Our target is the heat-shock protein Hsp90 from Lentisphaerota, possibly a single domain of it: MNKNELSETVKEMIAAPSCCKELKDAGQNYLNALGTDAEKTAAAALLQEIREDVCTLDQTIPFFESELGTQIFGAERAKAMAAHAREIKAQGAKWCDCPACAAGVKILENASVPV

And here is our starting design, a 94-residue minibinder: GFMKELERLVEEFFEALKNKDEKLAEKVMIKIVLLAKKEKGPKFFESEEGFNKGFNLIKYYLKLLSKLRKGKLEEGLEESKKRLIEIIEAIVNQ

A model of the two together, with the target as the first chain:
């Protein structure tokens, strides 16, 4: 992943409705820092925020199957979300596949590659 | 009013977490969700906007549980309380 593709993935992540405020702020700070002396510091801060904010399927499945999940999403939607999460886990996925988490994991996997 | 009740419930939630009582913390989070539904309307979470706000709340809840299980809940505890209040306020003020 080149720097342009990384920047587009960051834009995609922070535009996702499922992206929390802290992650949006860290992503926007990185985008604002491109080409400046702050770029490397902003990139490191962004990577750390992503690690704190992406969810595993082992975290999300118990939630969707809980009473709290029912209260937020309703029984039918919570059941459907749990079923989807279990299906992708059976296919080998480790991470929540909501748009924000999917983009975040893509960034983490590609940021470990030397550029 | 709403804010005083929210602040009381957030304190109860974090006290339950500090005591490692995840079942009680979940029950208090349900009370927080019910308070938001009372303020915003019971079907808010069924809308596209409400779904995304609810999903953001849950990701934050899971983040707090992860911090608890790693023994790191006390790091930035007051900021964590403030962020939870802000997330709930964002739900009810939309």
């Amino acid at each position: 992943m080149n720097k342009n593709e990384l920047s587009e993935t960051v834009k995609e992540m922070i535009a996702a409705p499922s992206c929390c405020k802290e992650l949006k702020d860290a992503g926007q700070n990185y985008l604002n820092a491109l080409g400046t002396d702050a770029e490397k510091t902003a990139a490191a801060a962004l990577l750390q925020e992503i690690r704190e904010d992406v969810c595993t399927l082992d975290q999300t499945i118990p939630f969707f199957e809980s009473e709290l999940g029912t209260q937020i999403f309703g029984a039918e939607r919570a059941k459907a979300m749990a079923a989807h999460a279990r299906e992708i886990k059976a296919q080998g996925a480790k991470w929540c596949d909501c748009p924000a988490c999917a983009a975040g994991v893509k960034i983490l996997e590609n940021a470990s590659v030397p550029v | 009013g709403f804010m005083k009740e929210l602040e009381r419930l957030v304190e109860e939630f974090f006290e339950a977490l500090k005591n490692k009582d995840e079942k009680l913390a979940e029950k208090v989070m349900i009370k927080i969700v019910l308070l938001a539904k009372k303020e915003k309307g019971p079907k808010f979470f069924e809308s596209e906007e409400g779904f995304n706000k609810g999903f953001n709340l849950i990701k934050y809840y899971l983040k707090l549980l992860s911090k608890l299980r790693k023994g790191k809940l006390e790091e930035g505890l007051e900021e964590s309380k403030k962020r939870l209040i802000e997330i709930i306020e964002a739900i009810v003020n939309q």

Let's look at the site. The target's Phe63, Phe64, Leu68, Ile72, Phe73 and Met81 form a hydrophobic patch on helices. Its loops contribute Pro17 through Cys20, Cys55 and Cys98, while Glu22, Glu49, Glu52 and Asp53 supply negative charge. The binder meets all this mainly with helix 3, supported by helix 2, a loop and helix 4.

Every structure and outcome here is predicted by a model, and none is measured. We compare each candidate with the running best, initially the starting design.

## Candidate 1: positions 55 and 59

We begin on binder helix 3 with Phe55→Val and Lys59→Tyr, and the ranking holds about level. Valine still touches the target's Ser18 and Phe73 but gives up Phe64, Met81, Cys96 and Cys98. Tyrosine picks up those cysteines, while losing lysine's hydrogen bond to the Ser18 backbone. Perhaps the changes offset each other. We keep neither.

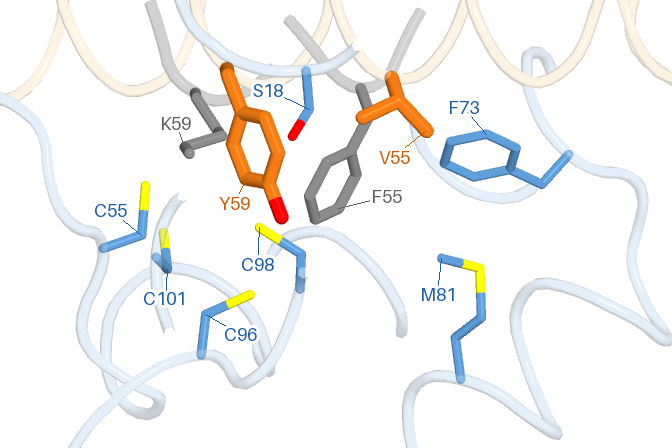
Phe55→Val and Lys59→Tyr, with old side chains gray, new ones orange, and target residues including Ser18, Phe73 and Cys98 blue. These views use one predicted model apiece and draw its polar contacts as dashes; some don't hold up in repeat predictions, and the text doesn't count them.

## Candidate 2: positions 60 and 63

Tyr60→Arg and Lys63→Arg, also on helix 3, leave predicted affinity about the same. Arg63 reproduces lysine's salt bridges to the target's Glu49, Glu52 and Asp53. Position 60, previously without a steady partner, now pairs with target Glu22, but binder Ile58 slips off target Leu68 and Ile72. An added salt bridge, then, need not lift a design. The running best stands.

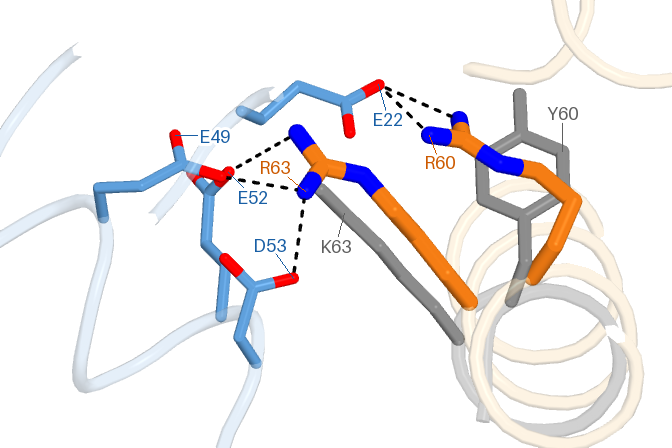
Tyr60→Arg and Lys63→Arg with the target's Glu22, Glu49, Glu52 and Asp53.

## Candidate 3: position 58

Now take Ile58→Met, alone on helix 3. The predicted gain is large. Isoleucine lies against the target's Phe63, Leu68 and Ile72, whereas methionine settles among Phe63, Phe64 and Phe73. Its binder neighbours engage too, Leu57 with target Ile72, and Tyr61 and Leu62 with target Phe63. A longer, unbranched side chain probably fits between the aromatic rings and lets the helix seat better. This becomes the running best.

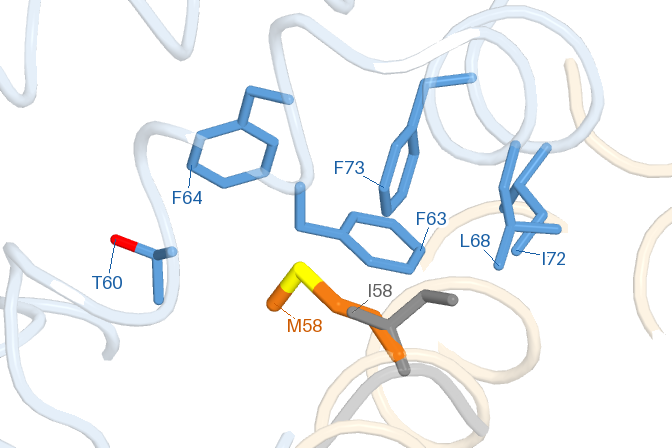
Ile58→Met among the target's Phe63, Phe64, Leu68, Ile72 and Phe73.

## Candidate 4: positions 44 and 55

With Phe44→Val in a binder loop and Phe55→Met on helix 3, the design ranks higher. Neither residue at 44 has a lasting contact with the target. At 55, methionine retains target Phe73 and Cys98 but drops Ser18 and Cys96. The contacts don't explain the gain, and we can't assign it to either mutation. Both go forward.

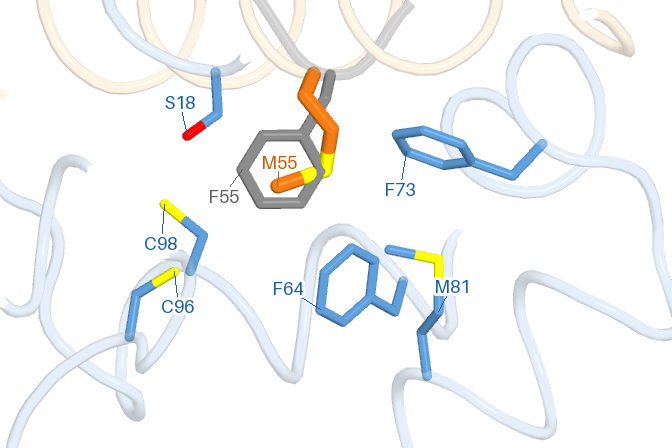
Phe55→Met with the target's Ser18, Phe73, Cys96 and Cys98.

## Candidate 5: positions 56 and 59

Next come Asn56→Ile and Lys59→Gln on helix 3, and predicted affinity rises. Asparagine only grazes the target loop from Pro17 to Cys20, while isoleucine rests against Ser18, Cys19 and Cys20. Glutamine stays on target Cys55 without lysine's hydrogen bond to the Ser18 backbone. Nonpolar packing against the loop is a plausible cause, though the mutations arrive together. Both join the running best.

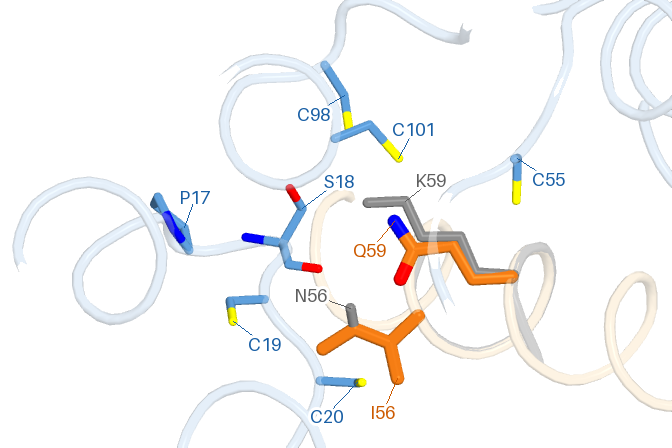
Asn56→Ile and Lys59→Gln beside the target's Ser18, Cys19, Cys20 and Cys55.

## Candidate 6: position 57

What about Leu57→Phe on helix 3? The ranking hardly moves. The ring meets the same target residue as leucine, Ile72, and binder Met58 loses touch with target Phe73. The extra bulk finds no new partner, and we stay with leucine.

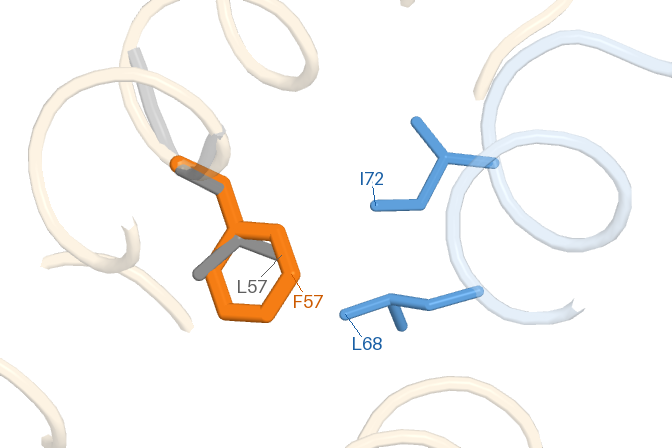
Leu57→Phe near the target's Leu68 and Ile72.

## Candidate 7: position 26

Over on helix 2, Glu26→Ile brings no clear predicted gain or loss. Both side chains lean on the target's Leu68. You might expect a leucine to prefer a hydrophobic partner, but glutamate's methylene groups may already serve that purpose. Glutamate remains.

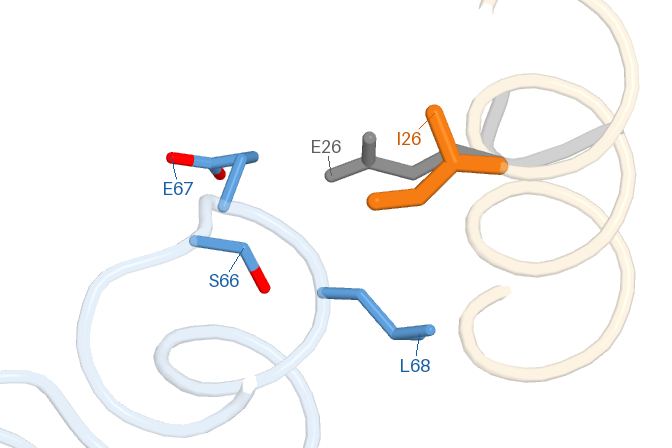
Glu26→Ile with the target's Ser66, Glu67 and Leu68.

## Candidate 8: position 83

On helix 4 we have Arg83→Tyr, which ranks lower. Arginine lies along the target's Glu22 and forms a salt bridge with it. Tyrosine instead contacts target Lys21 and hydrogen-bonds to its backbone. Binder Lys63 picks up a bridge to Glu22, apparently without making up the difference, which suggests that a positive charge at 83 is useful. We keep arginine.

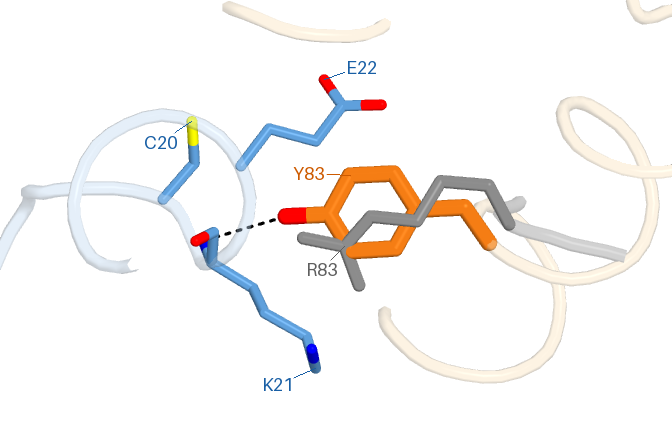
Arg83→Tyr beside the target's Cys20, Lys21 and Glu22.

## Candidate 9: positions 52 and 80

Pair Asn52→Tyr on helix 3 with Ser80→Asp on helix 4, and predicted affinity is essentially unchanged. Tyrosine preserves the contact with target Pro17 and adds Ser18, while position 80 has no steady partner either way. Covering more of this loop brings no evident benefit in this pairing, and neither mutation is kept.

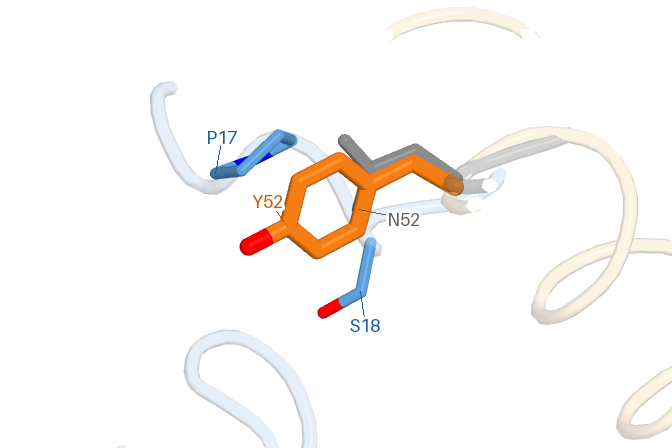
Asn52→Tyr with the target's Pro17 and Ser18.

## Candidate 10: position 58

Back on helix 3, Met58→Ala gives a predicted loss. Alanine still touches the target's Phe63 and Phe73 but no longer reaches Phe64, and binder Met55 loses target Cys98. New contacts elsewhere, including a hydrogen bond from binder Gln59 to the backbone of target Asp53, don't compensate. A methyl group probably leaves the aromatic patch underfilled. Methionine stays.

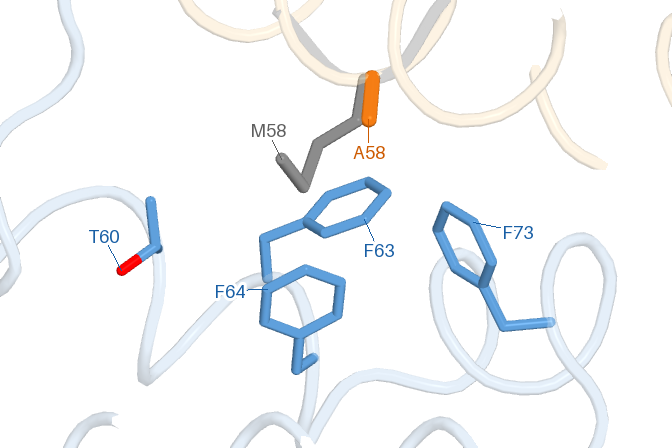
Met58→Ala among the target's Thr60, Phe63, Phe64 and Phe73.

## Candidate 11: position 58

At the same spot, Met58→Arg ranks about level with the running best. Arginine loses target Phe73, holds Phe63 and Phe64, and hydrogen-bonds to Thr60. Meanwhile binder Gln59 gains hydrogen bonds to target Asp53, and binder Leu62 leaves Thr60. Set beside isoleucine and alanine, this suggests that reach and flexibility matter here, with a charged tip tolerated when it finds a polar partner. We continue with methionine.

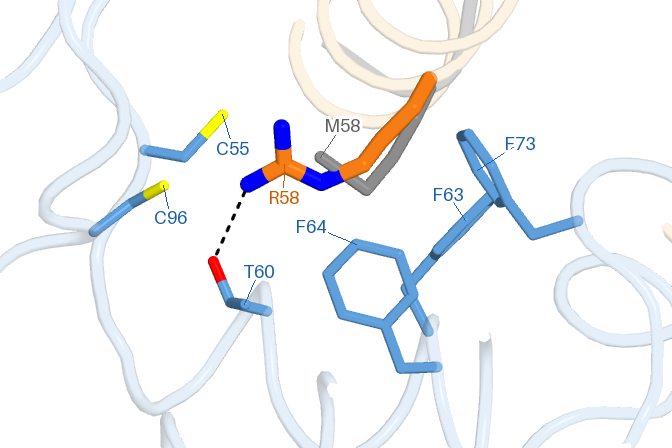
Met58→Arg with the target's Thr60, Phe63, Phe64 and Phe73.

## Candidate 12: positions 56 and 59

With Ile56→Gln and Gln59→Asn on binder helix 3, predicted affinity falls. Gln56 still touches target Ser18, but trades packing against Cys19 and Cys20 for hydrogen bonds to the Pro17 and Cys19 backbones. Asn59 keeps the contact with target Cys55. Either the lost packing or the shorter side chain at 59 could be responsible, and we set both mutations aside.

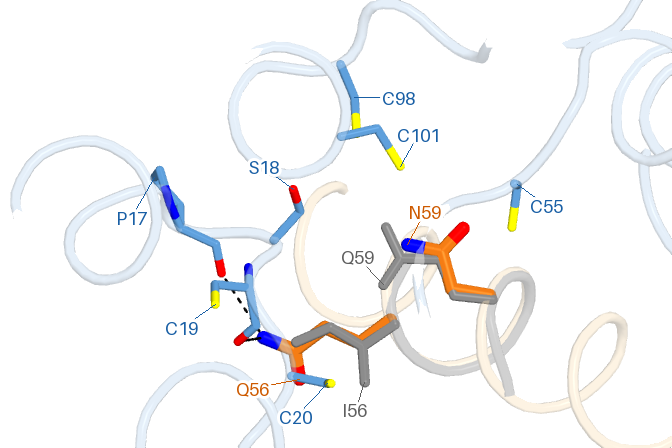
Ile56→Gln and Gln59→Asn near the target's Pro17 through Cys20 and Cys55.

## Candidate 13: positions 26 and 52

Glu26→Val on helix 2 comes with Asn52→Thr on helix 3, and the pair ranks lower. Valine only brushes the target's Leu68, where glutamate makes steady contact. Threonine remains on target Pro17, yet binder Ile56 comes away from target Cys19 and Cys20. Looser packing in either region might explain the result. Neither mutation goes forward.

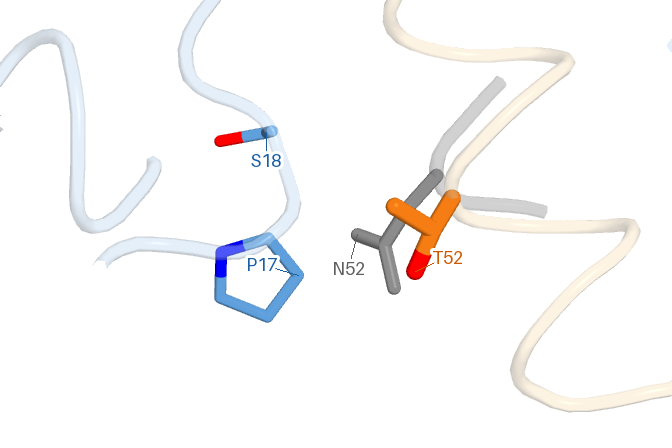
Asn52→Thr beside the target's Pro17 and Ser18.

## Candidate 14: positions 54 and 63

Now consider Gly54→Tyr and Lys63→Asn, both on helix 3. The predicted loss is large. Lysine's salt bridges to target Glu49 and Asp53 disappear, and asparagine only skims Glu52, Asp53 and Cys55. Tyrosine presses against target Phe73, which glycine hardly reaches, and binder Ile56 loses target Cys19. Lost charge pairing is a likely cost, but a bulky ring replacing glycine may also disturb the fit. The running best is unchanged.

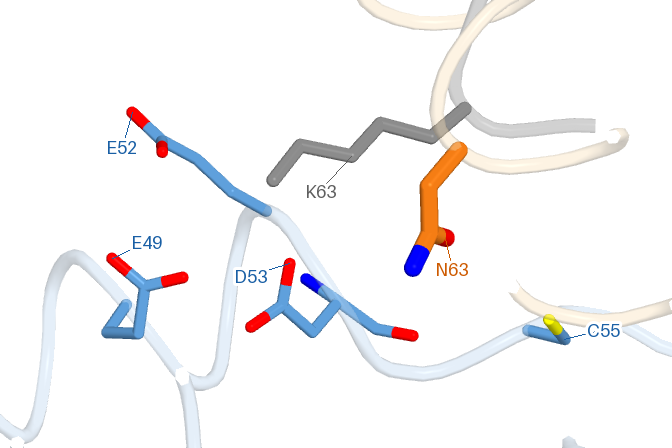
Lys63→Asn with the target's Glu49, Glu52, Asp53 and Cys55.

## Candidate 15: positions 59 and 62

Gln59→Lys and Leu62→Asn, on binder helix 3, make little difference to the ranking. Lysine keeps target Cys55, adds Cys101 and restores the hydrogen bond to the Ser18 backbone. Asn62 gives up target Thr60 and Phe63, retaining only the target's own Gln59. Gains at one position may balance losses at the other, and we adopt neither.

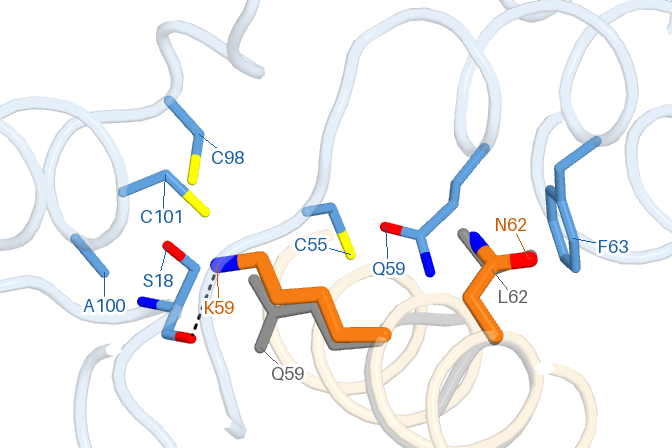
Binder Gln59→Lys and Leu62→Asn with the target's Ser18, Cys55, Gln59, Phe63 and Cys101.

## Candidate 16: position 59

Here is the binder's Gln59→Asn by itself, and predicted affinity falls. Both amides touch target Cys55, so the contacts offer no explanation, though a side chain shorter by one methylene may fit less well. Notice that this mutation could account for the loss in candidate 12, so we can't pin that result on Ile56→Gln. Glutamine stays.

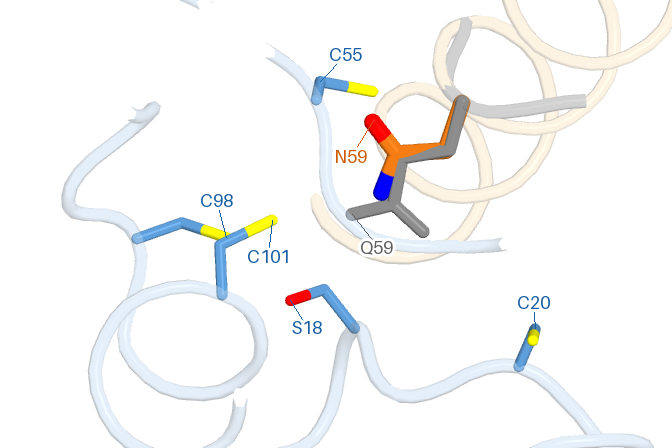
Binder Gln59→Asn near the target's Ser18, Cys55 and Cys98.

## Candidate 17: positions 34 and 45

Leu34→Gly on helix 2 and Phe45→Ala in the binder loop leave the ranking about where it is. Position 34 loses only a glancing contact with target Gln71. Position 45 moves from target Ile72 to Phe73 and gains a backbone hydrogen bond to Arg77, while binder Met58 exchanges target Phe73 for Thr60. The interface seems to rearrange around the smaller residues. Neither mutation is retained.

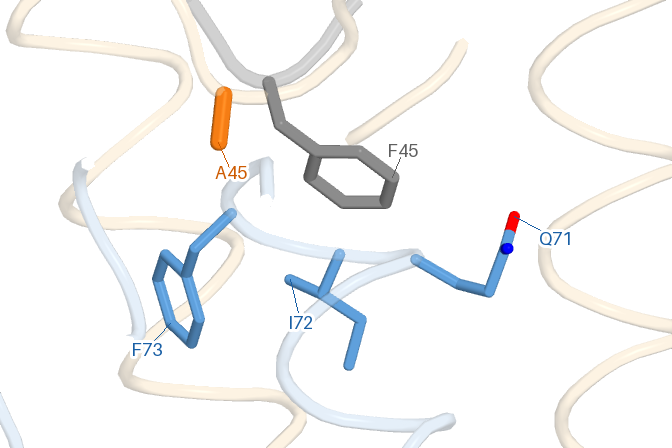
Phe45→Ala with the target's Gln71, Ile72 and Phe73.

## The overall best

The best design is candidate 5, carrying Phe44→Val, Phe55→Met, Asn56→Ile, Ile58→Met and Lys59→Gln. It ranks far higher than the start, and its interface is predicted with confidence.

Here is its sequence: GFMKELERLVEEFFEALKNKDEKLAEKVMIKIVLLAKKEKGPKVFESEEGFNKGMILMQYYLKLLSKLRKGKLEEGLEESKKRLIEIIEAIVNQ

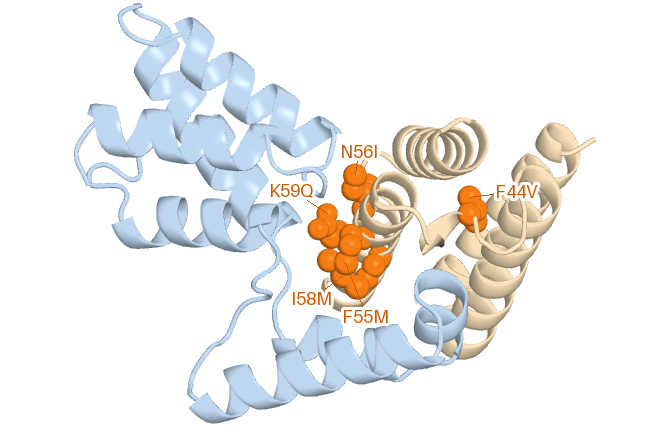
The whole complex, with the target pale blue, the binder pale orange, and side chains that differ from the start as orange spheres.

## What this target wants

The predictions favor a binder whose helix 3 fills the target's aromatic patch. The clearest evidence is at binder position 58, where a long, flexible side chain reaches target Phe64. Methionine and arginine rank alike there, while isoleucine and alanine each rank below methionine. Around it, binder Phe51, Met55, Leu57, Tyr61 and Leu62 cover the hydrophobic surface, and helix 2 lies along target Leu68, Gln71 and Ile72, though most of these positions are never varied alone.

Against the target's loops, the favored combination is methionine at binder position 55, isoleucine at 56 and glutamine at 59, each of which enters as part of a pair. Opposite the target's acidic residues, the predictions favor positive charge: arginine at binder position 83 and, on evidence from paired mutations, lysine or arginine at 63.

Extra bulk at binder position 57 or a hydrophobic residue at 26 brings no predicted gain. The changes to avoid, on these predictions, are alanine or isoleucine at 58, asparagine at 59, tyrosine at 83, valine at 26 combined with threonine at 52, and especially tyrosine at 54 combined with loss of the charge at 63.